# Design review of a minibinder against ArcA

The starting design is an 81-residue helical minibinder that rests its first two helices against the target, aerobic respiration control protein ArcA. Nothing here is measured in a lab: the structures are modelled, and every effect is called from computed predictions.

Target sequence: MQTPQILIVEDEQVTRNTLKSIFEAEGYAVFEASDGEEMNQILSDKSVNLVIMDINLPGKNGLLLARELREQADVALMFLTGRDNEVDKILGLEIGADDYITKPFNPRELTIRARNLLSRSMTPNTVQEEK

Starting binder sequence: SNYGRMQKLKRDIQGNLKEFVRLSRKVLKKPGATRKEFKRAFEALELQFTVFKALEIKDPKLTKQAKEVLKKLADKIEELA

Co-folded model of the target and the binder:
Amino acid sequence: MQTPQILIVEDEQVTRNTLKSIFEAEGYAVFEASDGEEMNQILSDKSVNLVIMDINLPGKNGLLLARELREQADVALMFLTGRDNEVDKILGLEIGADDYITKPFNPRELTIRARNLLSRSMTPNTVQEEK
Amino acid sequence: SNYGRMQKLKRDIQGNLKEFVRLSRKVLKKPGATRKEFKRAFEALELQFTVFKALEIKDPKLTKQAKEVLKKLADKIEELA
């Protein structure tokens, strides 16, 4: 009965729409942000279970955004990584993301990885905690 | 239903690929487009096309268009290397 809430952080609109369509087909609710500032606004306003973040966002450092996310909420994080190796190498060593997937990706791999993270981030919180 | 959601996904992905073929053509026509702009367009189009193929969507005309634009983008990236 609990609909997983996913936030997509991706600056390129068509890629963001593709990600949205994939997750909506799984029955998830999807929020969208084009940058870290929009991400932070959504995180302050909405309950989010999983963040999907493109590591190569313009302007803001993906490591800094990951740090901000960790400070804000107990939410799962998956990075989308590109084929540009320089940024991915540096950030891969520093990032505490829960999982990664490299673009271009297979949509089934994406949804399997997301489901695994969602099962960890949602199940303990909804079953045994005092409200 | 799962069938209905899968059909909607296929339609959305087909539409997204058509849209990004269009956007990539605009990048190819843009005066002074940088190597970085071509790389971003290539990576996004490659992703859309990969998802399109993974869903086994049958559209031979769109397949040909996507392959043609990807090649043109790759050529620009190499030309400006």

The binder's helix 1 runs along the target helix bearing Val14, Thr18, Ser21, Ile22 and Ala25. Its helix 2 touches the same helix and extends over the target's stretch from Lys103 to Pro107. The binder's Arg40 and Glu46 form salt bridges with the target's loop residues Asp11 and Arg83, respectively.

Step 1. Glu46Trp seems to diminish predicted affinity sharply. In helix 2, Glu46 pairs with the target's Arg83 and lies against its Pro104. With tryptophan there, the model cannot place the binder reliably. Losing the negative charge and adding a bulky ring could each be responsible. The starting design stays.

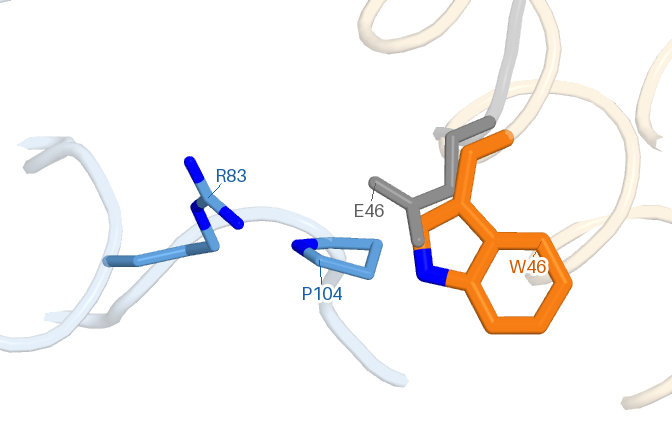
Glu46Trp beside the target's Arg83 and Pro104, with the old side chain in gray, the new one in orange and target residues in blue. Each close-up shows one of several predicted models, with close polar atoms joined by dashes; the text counts only contacts that most of the models share.

Step 2. The variant with Leu9Thr and Leu23Tyr, both in helix 1, is predicted to bind far less strongly than the best design so far. Leu9 covers the target's Ser21, Ile22 and Ala25, while Leu23 only grazes its Val14. No dependable binding pose emerges. A shorter, polar threonine plausibly leaves that largely nonpolar patch uncovered, but the tyrosine may share the blame. Neither is kept.

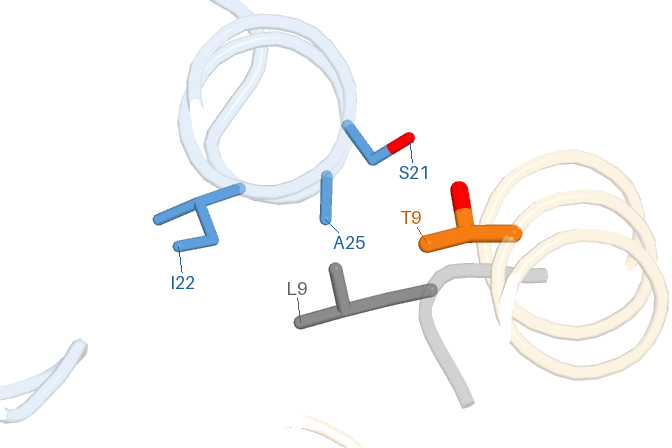
Leu9Thr with the target's Ser21, Ile22 and Ala25.

Step 3. Against the target, the Val51Asn variant performs far worse in the model than the best design so far. Val51, in helix 2, nestles among the target's Thr18, Ile22 and Pro107, and the variant has no clear placement. An amide there would probably give up water without finding enough hydrogen-bond partners in return. Valine stays.

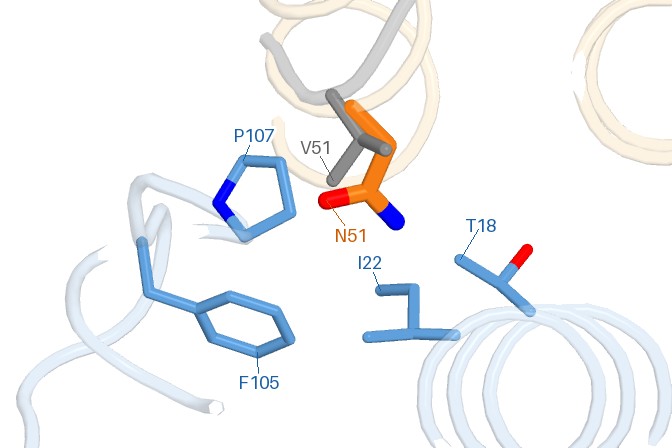
Val51Asn, overlaid on the earlier design's pose, with the target's Thr18, Ile22, Phe105 and Pro107.

Step 4. The Glu19Val variant's predicted grip on the target is looser than before. Glu19, in helix 1, just brushes the target's Val14, and valine makes no lasting contact. Elsewhere, the binder's Val51 comes away from the target's Thr18. These small changes do not clearly explain the decline. Glutamate is retained.

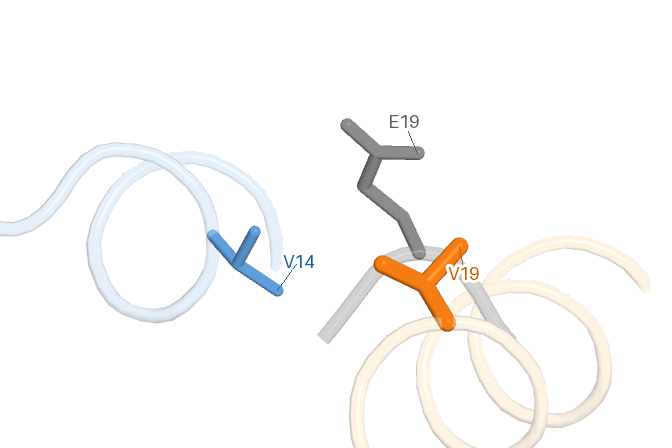
Glu19Val near the target's Val14.

Step 5. If Gln48Asn and Val51Ile are introduced in helix 2, the predicted verdict for binding is improvement. Gln48 lies against the target's Val14 and hydrogen-bonds to its Thr15 and Thr18, whereas the shorter Asn48 keeps only the Thr18 bond. Ile51 stays on the target's Ile22 and Pro107 but leaves Thr18. Meanwhile, the binder's Phe20 reaches the target's Thr15, and its Glu43 gains a salt bridge to the target's Lys103. A shorter amide and a larger hydrophobe may let the helices settle more favorably, though neither can be credited alone. Both are carried forward in the new best design so far.

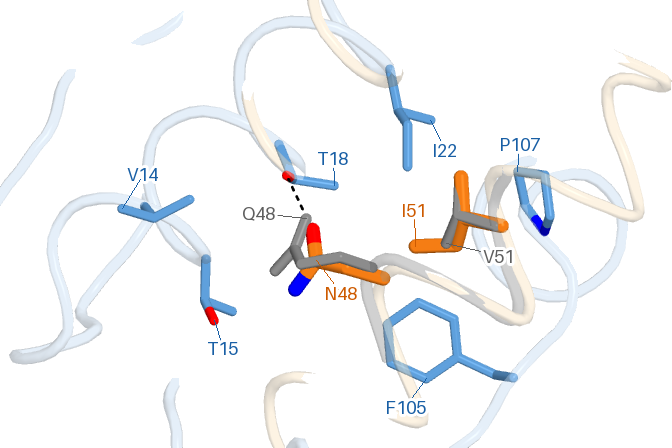
Gln48Asn and Val51Ile among the target's Val14, Thr15, Thr18, Ile22, Phe105 and Pro107.

Step 6. The variant with Asp12Gly and Glu19Gln should, by prediction, bind much less tightly than the best design so far. In helix 1, Asp12 touches and hydrogen-bonds to the target's Ser21, and Glu19 now rests on its Val14. The model finds no convincing pose for the variant. Glycine removes that hydrogen bond and tends to destabilize helices, while glutamine removes a charge, and their effects cannot be separated. Both are dropped.

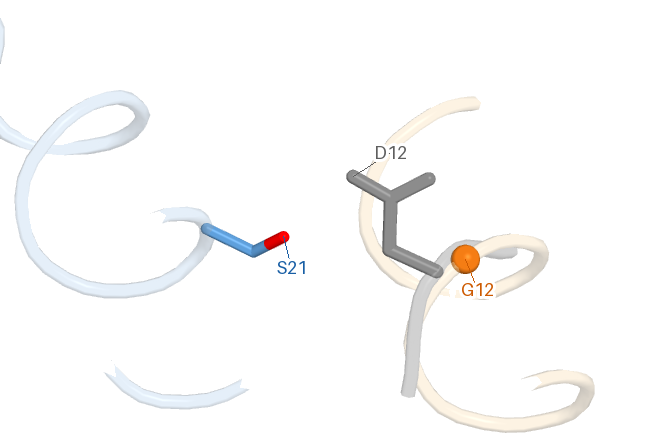
Asp12Gly, overlaid on the earlier design's pose, with the target's Ser21.

Step 7. Asn16Leu together with Glu46Asp seems to cut predicted affinity severely. Asn16, in helix 1, sits against the target's Val14 and hydrogen-bonds to its Thr18, while Glu46 bridges to its Arg83. The variant's position on the target is unresolved. Leucine cannot make the hydrogen bond, and aspartate keeps the charge but may fall short of the arginine, so either could account for the loss. Neither is adopted.

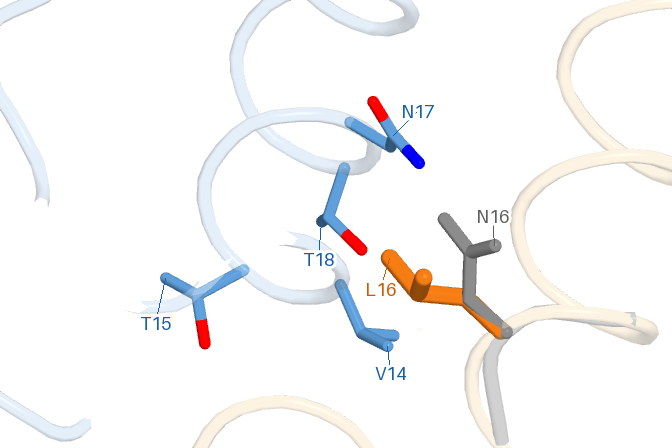
Asn16Leu, overlaid on the earlier design's pose, with the target's Val14, Thr15, Asn17 and Thr18.

Step 8. Assessed for binding, the Ile13Glu variant is predicted to hold far less strongly than the best design so far. Ile13, in helix 1, presses on the target's Thr18, and with glutamate no reliable pose remains. The site probably needs nonpolar packing, which a carboxylate supplies poorly. Isoleucine stays.

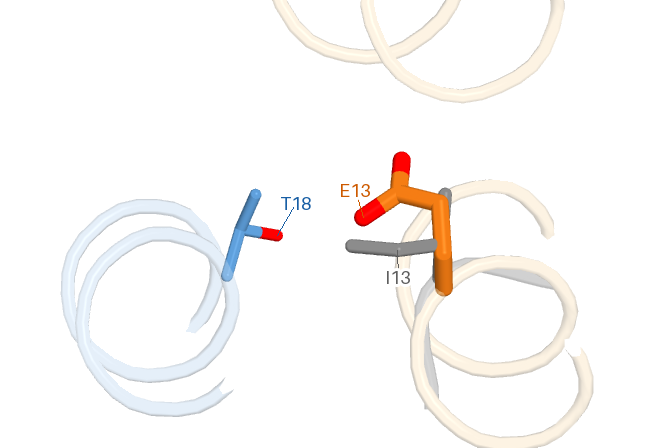
Ile13Glu, overlaid on the earlier design's pose, with the target's Thr18.

Step 9. Against the target, the variant with Phe42Met and Leu47Tyr in helix 2 is computed to perform far worse than the best design so far. Phe42 has no regular contact with the target, but Leu47 fits against its Lys103, Pro104 and Phe105. The model cannot settle on a complex. Tyrosine may be too large for that site, although methionine could also disturb the binder's own packing. Both are discarded.

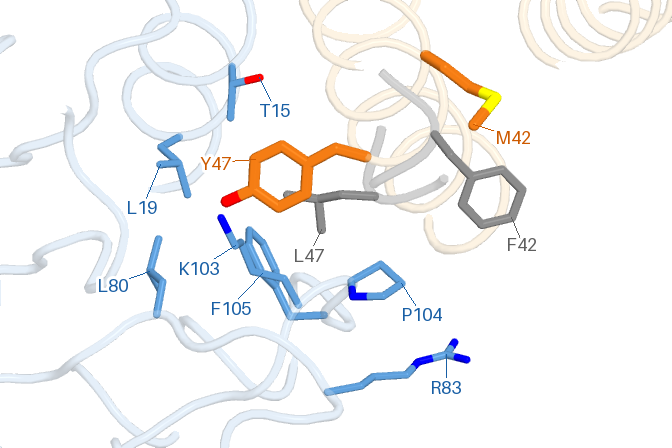
Leu47Tyr and Phe42Met with the target's Thr15, Leu19, Leu80, Arg83, Lys103, Pro104 and Phe105.

Step 10. With Arg40Glu and Glu43Arg in helix 2, the modelled grip on the target is far looser than before. Arg40 pairs with the target's Asp11 and Glu43 with its Lys103. After both charges are reversed, no trustworthy pose is found. Each new side chain would face a like charge, so repulsion is a likely cause, though the share of each is unknown. The original charges stay.

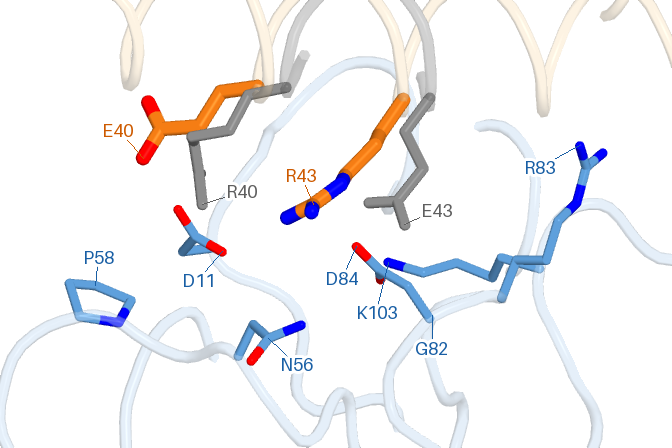
Arg40Glu and Glu43Arg with the target's Asp11, Asn56, Pro58, Gly82, Arg83, Asp84 and Lys103.

Step 11. If Phe20Met is introduced, the computed verdict for binding is improvement. In helix 1, Phe20 spans the target's Glu12, Val14 and Thr15, while methionine touches only Val14. However, the binder's Ala44 now meets the target's Glu12, Asn48 gains a hydrogen bond to the target's Thr15, and Ile51 reaches the target's Thr18. The slimmer, flexible side chain apparently lets helix 2 seat more closely. Met20 joins Asn48 and Ile51 in the new best design so far.

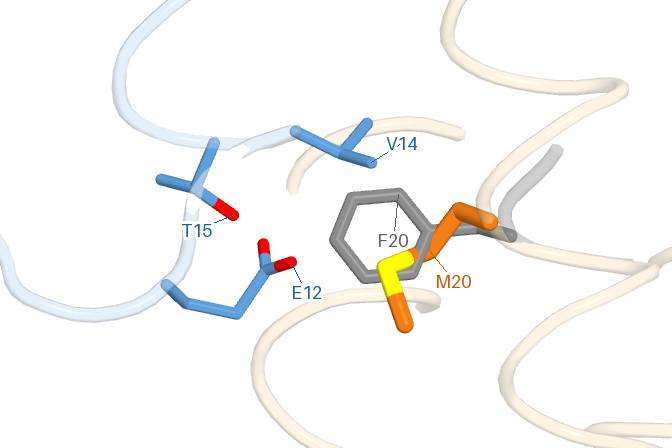
Phe20Met beside the target's Glu12, Val14 and Thr15.

Step 12. The Ile13Arg variant is expected to bind much less tightly than the best design so far. Arginine replaces the isoleucine resting on the target's Thr18, and the binder's placement becomes uncertain. Since glutamate also fares badly here, the problem is probably the loss of a compact hydrophobe, whatever the sign of the charge. Arginine is not kept.

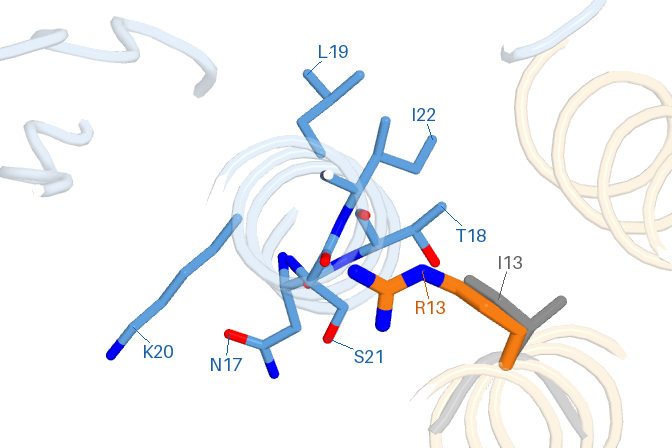
Ile13Arg, overlaid on the earlier design's pose, with the target's Asn17, Thr18, Leu19, Lys20, Ser21 and Ile22.

Step 13. Ile13Thr with Asn48Lys seems to diminish predicted affinity greatly. Both original residues meet the target's Thr18, Ile13 by packing and Asn48 by a hydrogen bond, and Asn48 also bonds to its Thr15. The variant yields no credible pose. Threonine offers less nonpolar surface, and lysine is long and charged where a short amide fits, so both are suspect. Neither is carried forward.

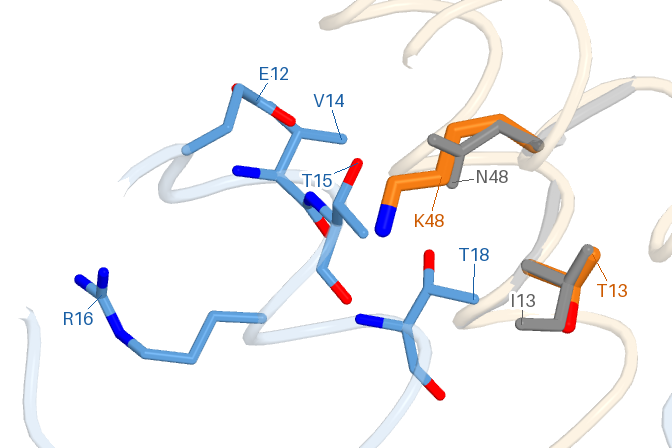
Asn48Lys and Ile13Thr, overlaid on the earlier design's pose, with the target's Glu12, Val14, Thr15, Arg16 and Thr18.

Step 14. The variant with Ile13Gln and Leu47Trp is predicted to bind far less strongly than the best design so far. Gln13 keeps the contact with the target's Thr18 and adds a hydrogen bond to it. Trp47 leaves the target's Lys103, spreads over its Thr15, Thr18, Leu19, Ile22, Pro104 and Phe105, and hydrogen-bonds to the Phe105 backbone. Ile51 also reaches the target's Asn106.

Elsewhere, the binder's Glu43 loses its salt bridge to the target's Lys103, its Asp12 stops packing on Ser21, and its Ala44 leaves the target's Glu12. The large ring may wedge the binder out of position, or a polar residue at 13 may again be costly. Both substitutions are dropped despite their new contacts.

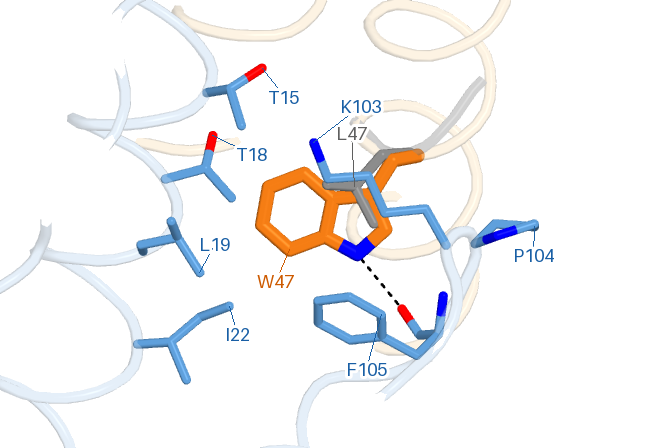
Leu47Trp among the target's Thr15, Thr18, Leu19, Ile22, Lys103, Pro104 and Phe105.

Step 15. Against the target, the Lys39Gln variant is predicted to perform about on par with the best design so far. Neither side chain at this helix 2 position stays in touch with the target, which probably explains why the charge matters little. Lysine remains.

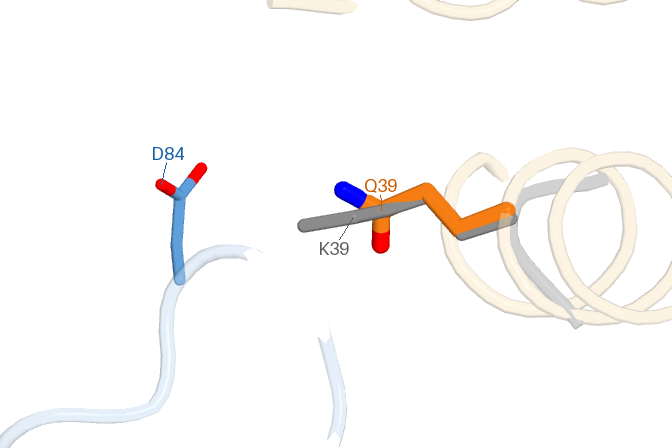
Lys39Gln with the target's Asp84.

Step 16. The Arg5Tyr variant's modelled grip is about as tight as before. Arg5, early in helix 1, lies on the target's Ala25, whereas tyrosine merely skims its Glu24 and Ala25. This edge of the interface appears to contribute little. Arginine is kept.

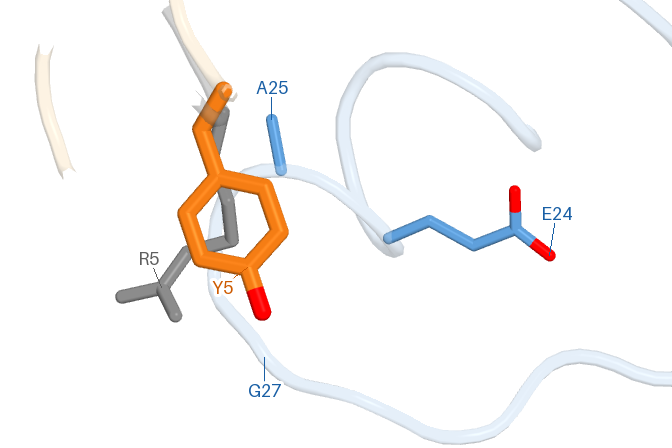
Arg5Tyr near the target's Glu24, Ala25 and Gly27.

Step 17. If Leu23Ile is introduced, the predicted verdict for binding is essentially no change. At this helix 1 position, both residues make only glancing contact with the target's Glu12 and Val14. Their similar size and chemistry probably leave the interface undisturbed. Leucine stays.

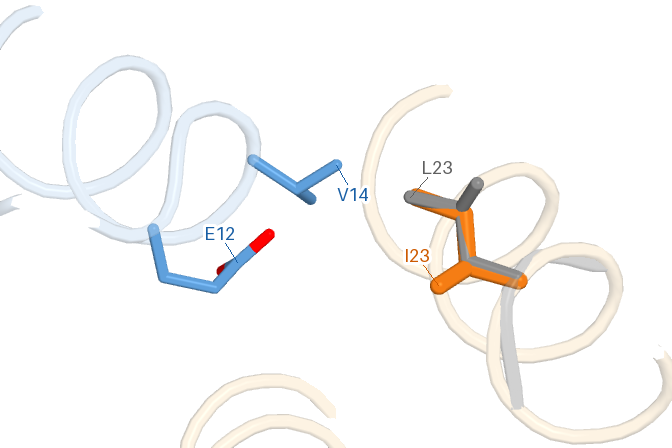
Leu23Ile near the target's Glu12 and Val14.

Step 18. The Asn16Ile variant should, according to the model, bind far less tightly than the best design so far. Isoleucine lies against the target's Asn17 and Thr18, giving up asparagine's hydrogen bond to Thr18 and its contact with Val14. The binder also loses the contact of Glu19 with the target's Val14, of Ala44 with the target's Glu12, and the salt bridge from Glu43 to the target's Lys103. Together with step 7, this suggests that the small polar amide helps position the binder in a way a hydrophobe cannot. Asparagine is retained.

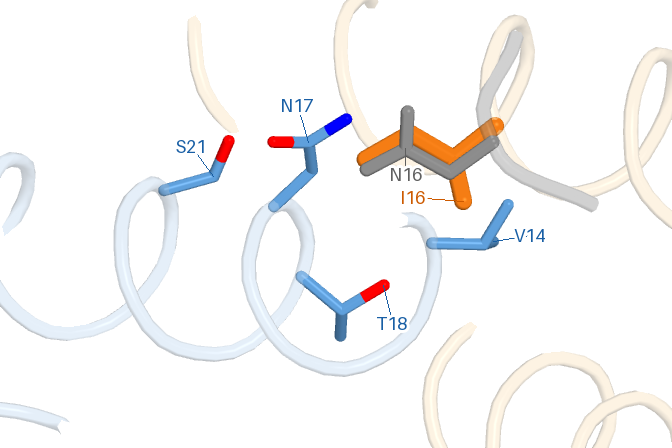
Asn16Ile with the target's Val14, Asn17, Thr18 and Ser21.

The best design overall comes from step 11 and carries Phe20Met, Gln48Asn and Val51Ile. It is predicted to bind far better than the start, with a confidently modelled interface.

Final binder sequence: SNYGRMQKLKRDIQGNLKEMVRLSRKVLKKPGATRKEFKRAFEALELNFTIFKALEIKDPKLTKQAKEVLKKLADKIEELA

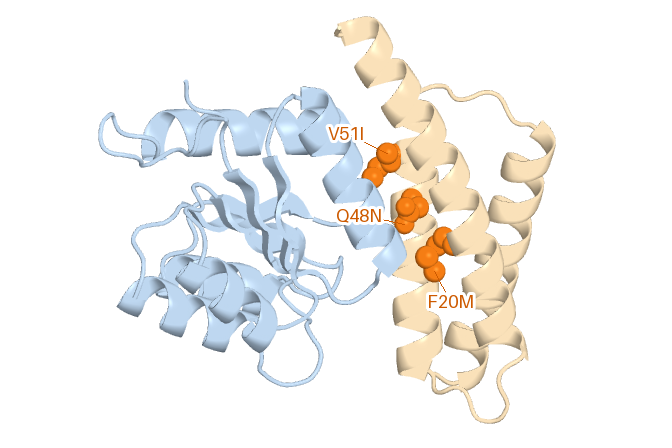
The whole final complex, with the target in pale blue, the binder in pale orange and the side chains that differ from the start as orange spheres.

For this target, the predictions favor aliphatic side chains along the center of the interface. The clearest cases are binder position 13, on the target's Thr18, and position 51, among its Thr18, Ile22 and Pro107. Leucines at binder positions 9 and 47 look worth keeping, though they are changed only in paired substitutions. At binder position 20, over the target's Val14, methionine is preferred to phenylalanine.

Around that center, the predictions favor short amides at binder positions 16 and 48, which hydrogen-bond to the target's Thr18 and, from 48, its Thr15. They also favor keeping the binder's Arg40, Glu43 and Glu46 opposite the target's Asp11, Lys103 and Arg83, respectively, along with the binder's Asp12 and Glu19. Binder positions 5, 23 and 39 tolerate tyrosine, isoleucine and glutamine, respectively, without predicted gain. The changes to avoid are polar or charged residues at 13 and 51, hydrophobes at 16, large rings at 46 and probably 47, and reversed charges across the salt bridges.